# Tuning an antibody Fv against holo-[acyl-carrier-protein] synthase

The starting design is an antibody Fv that sits across a mostly helical patch of holo-[acyl-carrier-protein] synthase from Alphaproteobacteria. Every structure and binding outcome here is a computed prediction, and none comes from an assay.

Target sequence, possibly one domain of the enzyme: MILGIGTDICDIRRIEESIEKHGERFLDKIYTPRERNYCDPKSGPATYYAKRWAAKEAVAKALAGARTKSLSWQDVEVSNDPSGRPSIVLHRGALKRMNSIMPSGFSGNIHLSLTDDYPYAQAFAVFEAVKLHSP

Starting design: VH: QVQLKESGPGLVQPSQTLSLTCTVSGFSSPGGRVNWVRQATGRGLEWMGGVYGDGDTAYNSALKSRLTITRDTSKSQVFLKMHSLQSEDTATYYCARLDIALYSDEERRRAWGQGTTVTVSS VL: DIQMTQSPASLSASLGETVTIECRASEDIQGRLAWYQQKPGKSPQLLIYNAQYLVTGVPSRFSGSGSGTQYSLKINSLQSEDVASYFCQHSVSDPRTFGGGTKLELK

Modelled complex:
Amino acid sequence: MILGIGTDICDIRRIEESIEKHGERFLDKIYTPRERNYCDPKSGPATYYAKRWAAKEAVAKALAGARTKSLSWQDVEVSNDPSGRPSIVLHRGALKRMNSIMPSGFSGNIHLSLTDDYPYAQAFAVFEAVKLHSP
Amino acid sequence: QVQLKESGPGLVQPSQTLSLTCTVSGFSSPGGRVNWVRQATGRGLEWMGGVYGDGDTAYNSALKSRLTITRDTSKSQVFLKMHSLQSEDTATYYCARLDIALYSDEERRRAWGQGTTVTVSS
Amino acid sequence: DIQMTQSPASLSASLGETVTIECRASEDIQGRLAWYQQKPGKSPQLLIYNAQYLVTGVPSRFSGSGSGTQYSLKINSLQSEDVASYFCQHSVSDPRTFGGGTKLELK
């Protein structure tokens, strides 16, 4: 069952400006080492960073329900599953948030779709509860 | 053009202060950290510290008590000052960008200066 | 601090051989590893960033691999111009630290 949805649009030019002004400090504050490793070798890395910015915001909205939006940037990590599809790994406070809203007998799953059309990057997240196999 | 170039004295006496200059230009992220790294002959590389475009610094704790790194962005220069020199401070001193994975391959290729050799002789 | 342990400290190999240099971090560095080549009298030159990505112009006989705490640099079909010292370096946190180096020589 769907427990939440979230979307966000990120202006890639704002990411470009932040990198120019602050360099690696900006990226290291927002993105995990794994996300850095994925984005850094790409042609036009700012687009890939902007998609991950939008993804973190979209997931935060999908987990917030009606009330809270304050998750740490690095607690929501964008990764890729074996098929190459973008996926979400939650850490620390973000994982605790998901578990706190999970009904008994269910596990959480977050679906993610990313797109860009310069100068914008967009993410869409669906948070669902999936019934565990019960004895 | 991407440039990192060190300059300073080749010979310094013990207990004196070392002053080095790094000229830095052309990087796509001018706010990023310029680092000082040294290498004694036939030995490994030692990170000394660095300075960001806004003047914020980071230091190797082993050197922090006698090391000052500063930046003059109007002249595209980074400075190293190190007090109380000893013979073990004899090394080649480099300025470098160490987190350059977000840059172009040209910038990655030019991430280190050519180095300046400093001899501390008694 | 993250300690980088590099092995071997020195290596002799013949032209055309394949050599492997190992780098071990004292904690997980999540692929944030660089490999440098330093020829005598020259500054370090970046070969590989983020564990596996070659800088443009680096010959394809060089490759990097690894994850977690274990990383390696491989040189296929050794050439005479590959005689140099090689260093690994992590970029996860301060202090940035380097491996002790591997001096590669021809037999």
């Amino acid at each position: 069952m769907i427990l939440g949805i979230g979307t966000d649009i990120c202006d890639i030019r704002r990411i470009e400006e932040s990198i120019e002004k602050h360099g690696e400090r900006f990226l290291d504050k927002i993105y995990t080492p794994r996300e850095r490793n994925y984005c850094d070798p790409k042609s036009g890395p700012a687009t890939y960073y902007a998609k991950r910015w939008a993804a973190k915001e979209a997931v935060a909205k999908a987990l917030a329900g009606a009330r809270t939006k304050s998750l740490s940037w690095q607690d929501v990590e964008v990764s890729n599953d074996p098929s190459g599809r973008p996926s979400i790994v939650l850490h620390r406070g973000a994982l605790k948030r998901m578990n706190s809203i999970m009904p008994s007998g269910f596990s959480g799953n977050i679906h993610l779709s990313l797109t860009d059309d310069y100068p914008y990057a967009q993410a869409f997240a669906v948070f669902e509860a999936v019934k565990l196999h019960s004895p | 053009q991407v440039q990192l170039k060190e300059s300073g004295p080749g010979l310094v006496q013990p207990s004196q202060t070392l002053s080095l200059t790094c000229t830095v230009s052309g990087f796509s992220s001018p706010g990023g950290r310029v680092n000082w790294v040294r290498q004694a002959t036939g030995r490994g590389l030692e990170w000394m510290g660095g300075v960001y475009g806004d003047g914020d610094t980071a230091y190797n704790s082993a050197l922090k008590s006698r090391l000052t790194i500063t930046r003059d962005t109007s002249k595209s220069q980074v400075f190293l000052k190190m007090h109380s020199l000893q013979s073990e401070d004899t090394a080649t001193y480099y300025c470098a960008r160490l987190d350059i994975a977000l840059y172009s391959d040209e910038e990655r290729r030019r991430a280190w200066g050519q180095g300046t050799t400093v001899t501390v002789s008694s | 601090d993250i300690q980088m342990t590099q092995s071997p400290a020195s290596l002799s190999a013949s032209l055309g051989e394949t050599v492997t240099i190992e780098c071990r971090a004292s904690e997980d560095i999540q692929g944030r590893l660089a490999w440098y080549q330093q020829k005598p009298g020259k500054s370090p030159q970046l070969l590989i960033y983020n564990a596996q990505y070659l800088v443009t112009g680096v010959p394809s006989r060089f490759s990097g691999s690894g994850s977690g705490t274990q990383y390696s640099l491989k040189i296929n079909s050794l050439q005479s111009e590959d005689v140099a010292s090689y260093f690994c370096q992590h970029s996860v946190s301060d202090p940035r630290t380097f491996g002790g180096g591997t001096k590669l020589e021809l037999k």

Numbering is sequential along each chain and follows no antibody scheme. The heavy chain covers the target from Ile19 to Asp28, and its CDR-H3 also reaches Arg36 and Asp40. The light chain lies alongside, over target Pro33 to Pro41. Each round mutates the incumbent, the best design so far.

## CDR-H1 and CDR-L1

Round 1 puts glutamate in place of heavy-chain Ser29, glycine in place of light-chain Gln30 and asparagine in place of light-chain Gly31. Ser29 hydrogen-bonds to the backbone of target Ile19. Gln30 rests on target Pro33 and bonds through its backbone to target Asn37, which Gly31 grazes. The variant ranks far lower. It has no reliable pose, so the contacts cannot say which mutation is responsible.

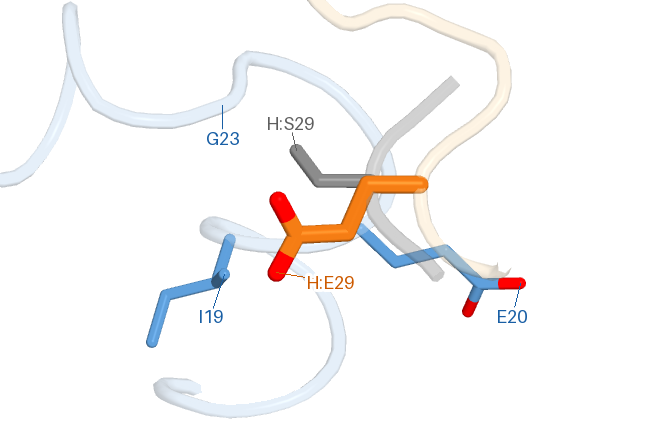
Glutamate (new, orange) in place of heavy-chain Ser29 (old, gray), with target Ile19, Glu20 and Gly23 in blue. Here and below, any dashes link polar atoms that lie close in one sampled model; only those that persist from model to model count as bonds in the text.

Round 2 tries tyrosine in place of light-chain Arg32, which lies against target Pro33 and the like-charged Arg36 and forms a salt bridge with target Asp40. Predicted affinity is much lower, and the binding position is uncertain. The bridge, which neutral tyrosine cannot make, probably outweighs any repulsion from Arg36.

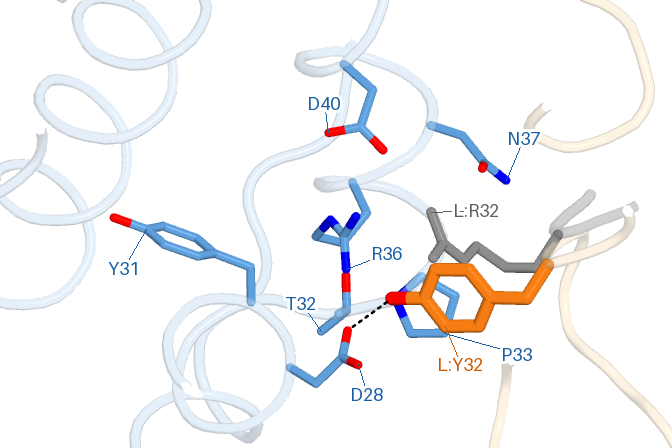
Tyrosine in place of light-chain Arg32, near target Pro33, Arg36, Asn37 and Asp40.

## CDR-H3 and CDR-L3

Round 3 combines methionine in place of heavy-chain Asp99, phenylalanine in place of heavy-chain Arg110 and isoleucine in place of light-chain Pro95. Only Asp99 has steady target contacts: it touches Glu24, sits near the similarly acidic Asp28 and Asp40, and forms a salt bridge with Arg36. This design ranks far below the incumbent. The pose shifts, with Met99 against target Gly23. Target Glu24 gains a salt bridge to light-chain Arg96 but loses its hydrogen bond to the backbone of heavy-chain Arg33. Losing the Arg36 bridge may contribute, though no mutation is isolated.

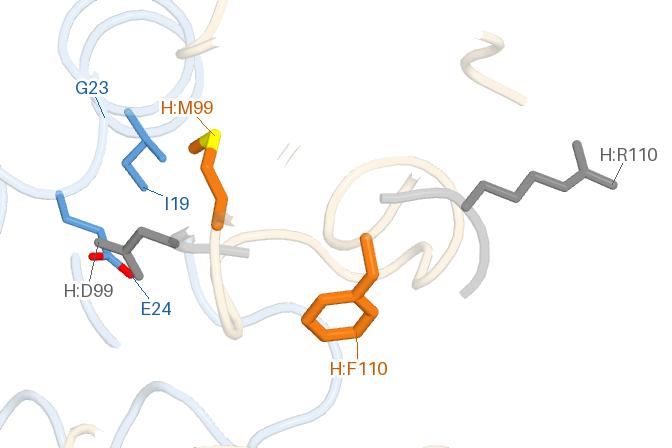
Methionine and phenylalanine in place of heavy-chain Asp99 and Arg110, with target Ile19, Gly23 and Glu24 and the old binder overlaid on the new pose.

Round 4 places proline in place of heavy-chain Ile100, which has no lasting contact with the target. The design ranks higher and becomes the incumbent. Pro100 makes no steady contact either, but heavy-chain Leu102 now rests on target Gly23. Proline restricts the backbone, so it may hold the loop in a shape that suits this surface.

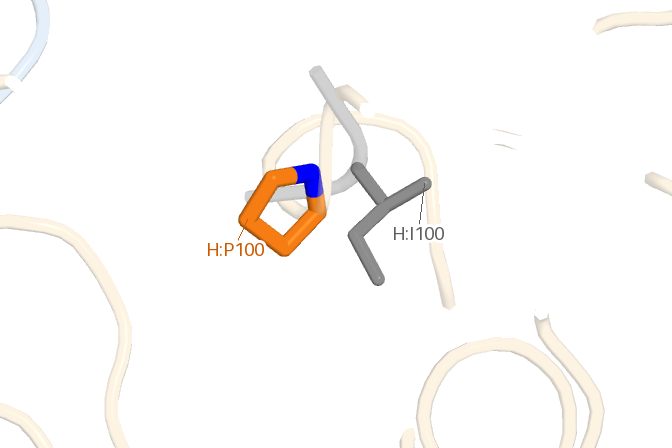
Proline in place of heavy-chain Ile100, with no target residue close enough to draw.

## Back to CDR-H1 and CDR-L1

Round 5 brings tyrosine in place of heavy-chain Ser29, glutamine in place of heavy-chain Gly32 and tyrosine in place of light-chain Arg32. Ser29 now only brushes target Ile19 and Glu20, as Gly32 does Gly23 and Glu24. Arg32 has its earlier contacts plus a hydrogen bond to target Asn37. Predicted affinity is far lower, with no dependable pose. Given round 2, replacing Arg32 could be enough, so we learn little about the other two mutations.

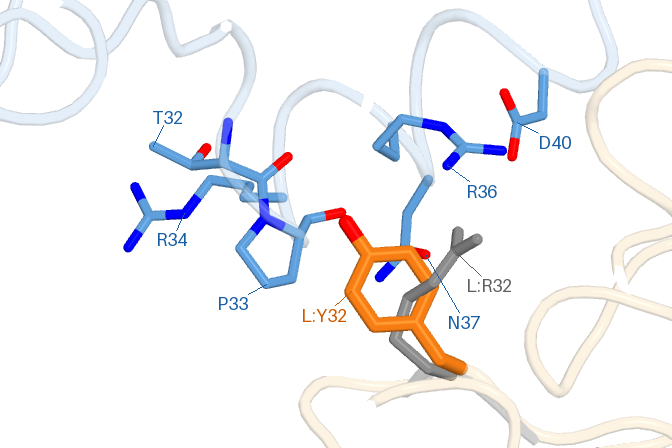
Tyrosine in place of light-chain Arg32, overlaid on the earlier pose, with target Pro33, Arg36, Asn37 and Asp40.

Round 6 tests threonine in place of heavy-chain Ser28, which just reaches target Glu20. The ranking is essentially unchanged, and the incumbent stays. Threonine makes the same glancing contact, suggesting that its extra methyl group finds little to rest on.

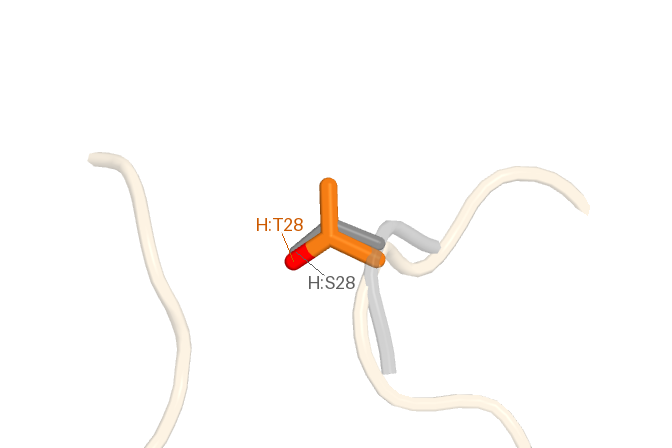
Threonine in place of heavy-chain Ser28, with no target residue near enough to show.

Round 7 uses leucine in place of heavy-chain Arg33, whose backbone hydrogen-bonds to target Glu24. The result ranks much lower and cannot be placed reliably on the target. A backbone bond does not explain this, since leucine could make it too. Perhaps arginine supports the loop, or its charge complements the acidic surface nearby.

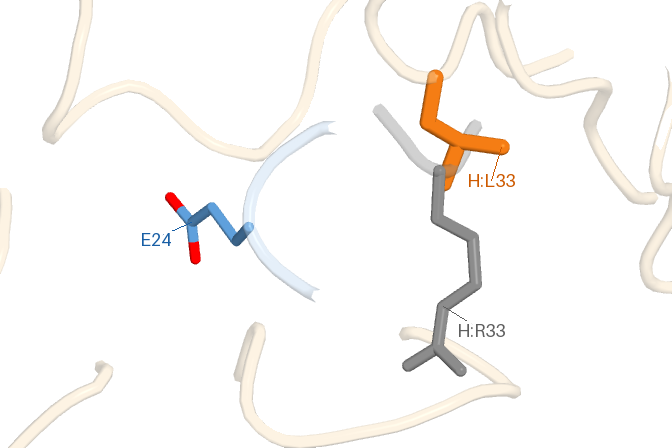
Leucine in place of heavy-chain Arg33, beside target Glu24.

## CDR-H2, CDR-H3 and the light-chain framework

Round 8 has proline in place of heavy-chain Asp54, phenylalanine in place of heavy-chain Leu102 and proline in place of light-chain Tyr49. On the target, Asp54 forms a salt bridge with Arg25, Leu102 covers Gly23, Glu24 and Leu27, and Tyr49 leans on Pro41. The combination ranks far lower, and no trustworthy pose emerges. Lost contacts, backbone strain from the prolines and crowding by phenylalanine are all possible causes.

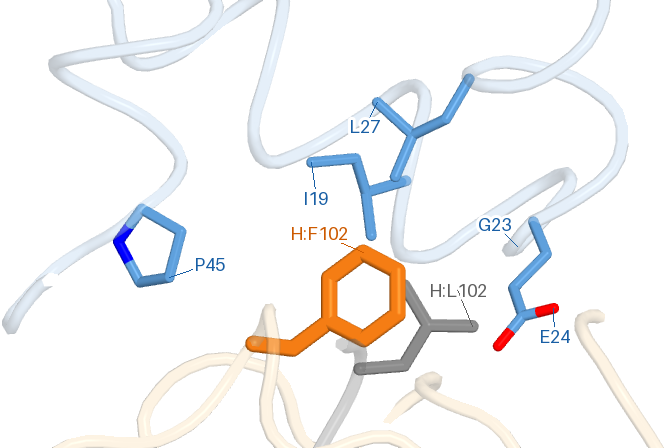
Phenylalanine in place of heavy-chain Leu102, with target Ile19, Gly23, Glu24, Leu27 and Pro45.

Round 9 introduces histidine in place of heavy-chain Asp54, the partner of target Arg25. Predicted affinity comes out far lower. His54 finds no steady contact and the pose moves: heavy-chain Leu102 reaches target Ile19, while light-chain Gln30 and Arg32 lose their hydrogen bonds to target Asn37. The negative charge facing Arg25 seems to help position the whole Fv.

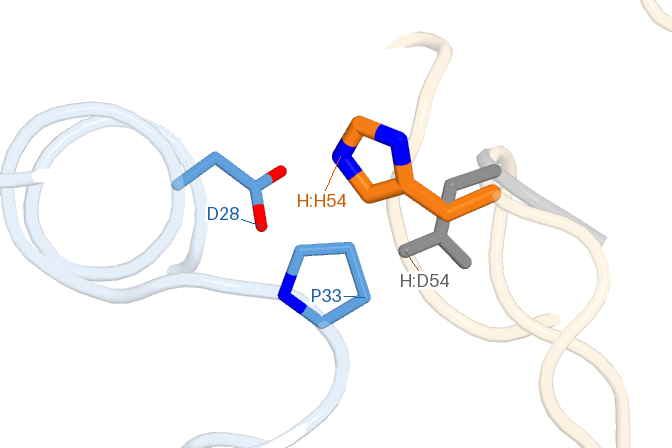
Histidine in place of heavy-chain Asp54, with target Asp28 and Pro33 and the old binder overlaid on the new pose.

Round 10 sets asparagine in place of light-chain Tyr49, the framework residue against target Pro41. This one ranks lower. Asn49 keeps no steady contact, and heavy-chain Leu102 moves from target Gly23 and Glu24 to Ile19 and Pro45. Aromatic rings stack well on proline, and a short amide probably cannot supply that surface.

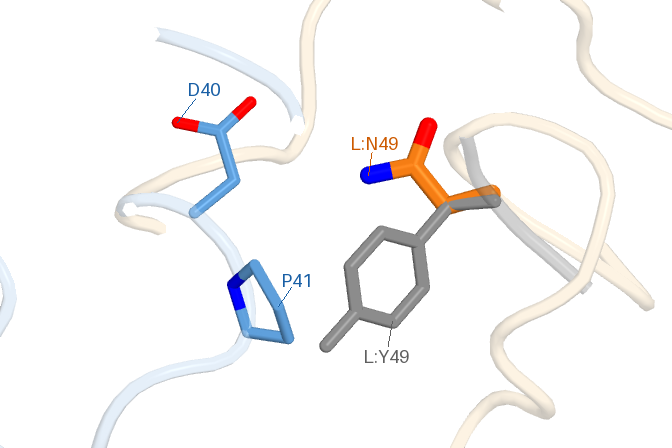
Asparagine in place of light-chain Tyr49, near target Asp40 and Pro41.

Round 11 puts alanine in place of heavy-chain Arg108, which only skims target Asp40. Predicted affinity is higher, so Ala108 joins Pro100 in the incumbent. Alanine has no persistent target contact, so the contacts leave the gain unexplained. One guess is that the long, flexible arginine costs more to accommodate than its marginal contact returns.

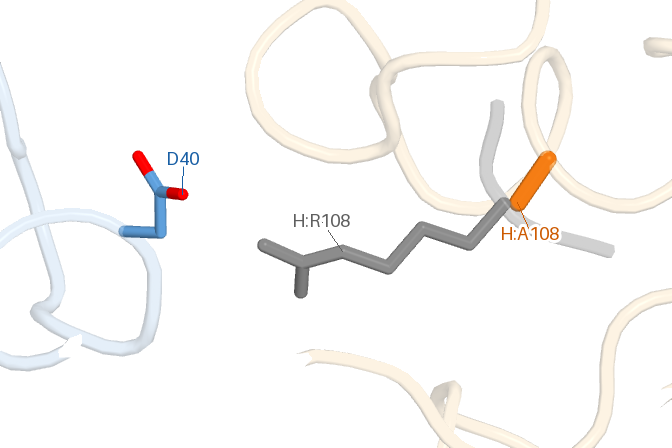
Alanine in place of heavy-chain Arg108, with target Asp40.

Round 12 tries glycine in place of light-chain Tyr49, which in this incumbent touches target Asp40 and Pro41 only lightly. The variant ranks much lower. Gly49 has no steady contact, but losing so light a touch hardly explains so large a drop. The tyrosine may also brace the neighboring loops.

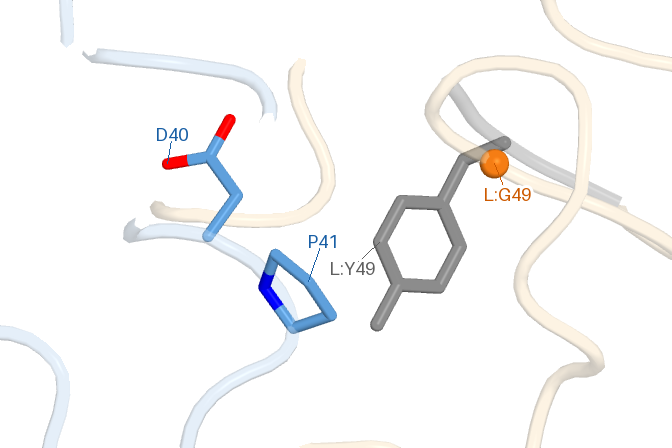
Glycine in place of light-chain Tyr49, near target Asp40 and Pro41.

## CDR-L2 and the heavy-chain loops

Round 13 tests histidine in place of light-chain Asn50, which sits against target Asn37 and hydrogen-bonds to Asp40. Predicted affinity is lower. His50 keeps both interactions and also presses on Asp40, but light-chain Arg32 no longer lies against target Arg36. The larger ring may crowd its neighbor.

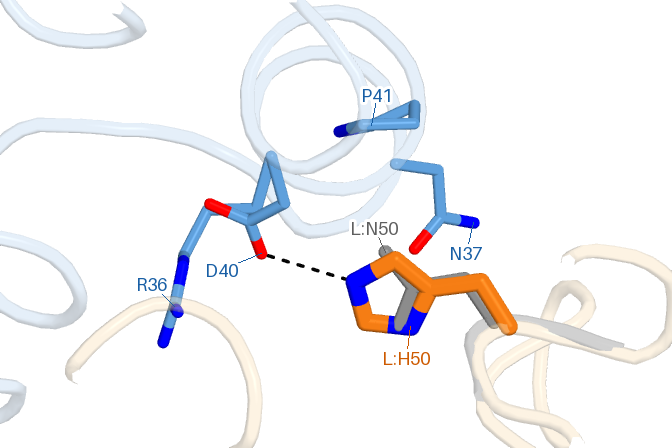
Histidine in place of light-chain Asn50, with target Arg36, Asn37, Asp40 and Pro41.

Round 14 makes three heavy-chain mutations: threonine in place of Ser29, asparagine in place of Gly31 and glutamate in place of Asp99. Ser29 grazes target Ile19 and Glu20, Gly31 shares a backbone-to-backbone hydrogen bond with Glu20, and Asp99 still touches target Glu24 and pairs with Arg36. The design ranks far lower. Thr29 meets target Gly23, Asn31 bonds to the backbone of target Lys21 instead, and Glu99 keeps the Glu24 contact without the salt bridge. Both replacements of Asp99 lose that bridge, hinting that reach matters as well as charge, though neither is tested alone.

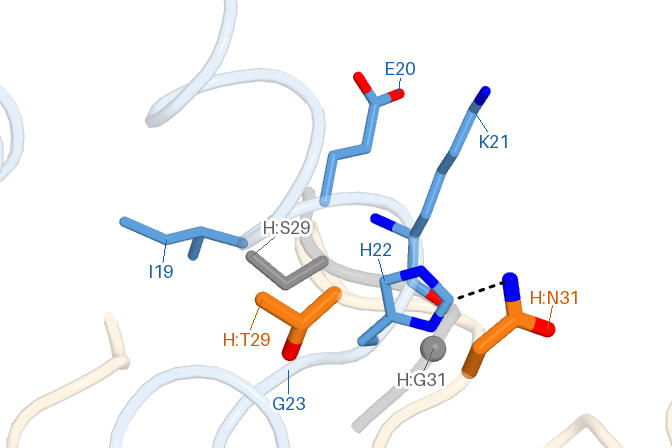
Asparagine and threonine in place of heavy-chain Gly31 and Ser29, along target Ile19 to Gly23.

Round 15 combines alanine in place of heavy-chain Thr57, valine in place of heavy-chain Leu102 and serine in place of light-chain Asn50. Thr57 has no steady target contact, Leu102 lies on target Gly23 and Glu24, and Asn50 touches target Asn37 and bonds to Asp40. The variant ranks higher, and all three mutations are kept. Ala57 has no steady contact either, Val102 just brushes target Ile19, and Ser50 both touches and hydrogen-bonds to Asn37. A small polar residue may suit position 50, but the gain belongs to the set.

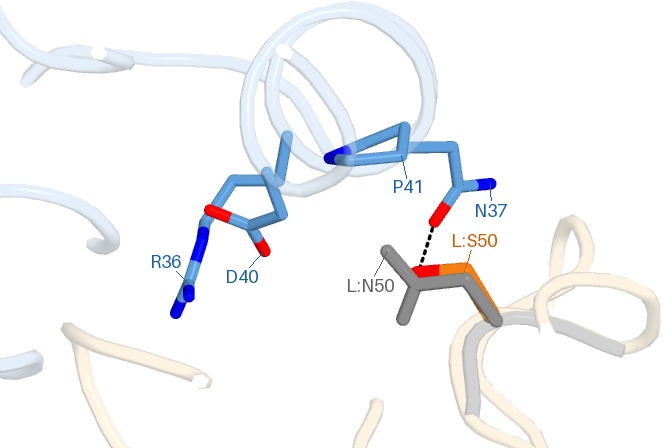
Serine in place of light-chain Asn50, with target Arg36, Asn37, Asp40 and Pro41.

## The whole interface

The best design is the round 15 variant, carrying heavy-chain Ala57, Pro100, Val102 and Ala108 and light-chain Ser50. It ranks far higher than the start, and its interface is predicted with confidence.

Final design: VH: QVQLKESGPGLVQPSQTLSLTCTVSGFSSPGGRVNWVRQATGRGLEWMGGVYGDGDAAYNSALKSRLTITRDTSKSQVFLKMHSLQSEDTATYYCARLDPAVYSDEEARRAWGQGTTVTVSS VL: DIQMTQSPASLSASLGETVTIECRASEDIQGRLAWYQQKPGKSPQLLIYSAQYLVTGVPSRFSGSGSGTQYSLKINSLQSEDVASYFCQHSVSDPRTFGGGTKLELK

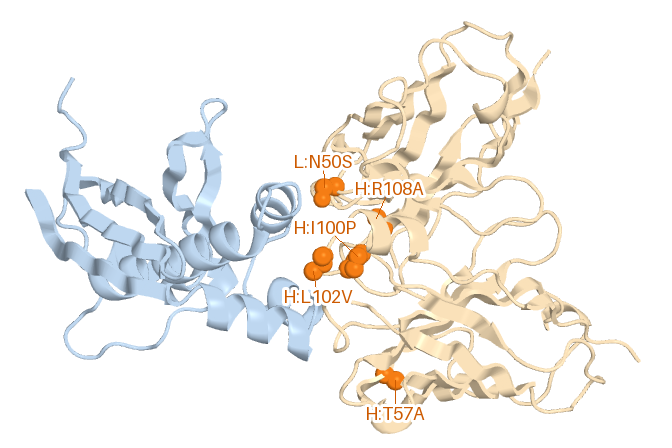
The final complex, with the target pale blue, the binder pale orange and the side chains changed from the start as orange spheres.

Its CDR-H3 contacts are rearranged. Heavy-chain Arg97 forms a salt bridge with target Glu24, the Pro100 backbone bonds to target Arg36, Ala101 covers target Gly23 and Glu24, and Tyr103 rests on target Asp40. Asp99 no longer bridges to Arg36.

On the heavy chain, the predictions favor the acidic Asp54 and Asp56 and the aromatic Tyr52 around target Arg25. They also favor compact residues at 29 to 31 against target Ile19 and Glu20, arginine at 33, proline at 100 and alanine over arginine at 108. On the light chain, they favor a positive Arg32 facing target Asp40, polar Gln30 and Ser50 at target Asn37, and the rings of Tyr49 and Tyr53 on target Pro41.

The clearest things to avoid, each lowering predicted affinity on its own, are removing the charge of heavy-chain Arg33 or Asp54 or of light-chain Arg32, shrinking light-chain Tyr49, and putting the bulkier histidine at light-chain position 50.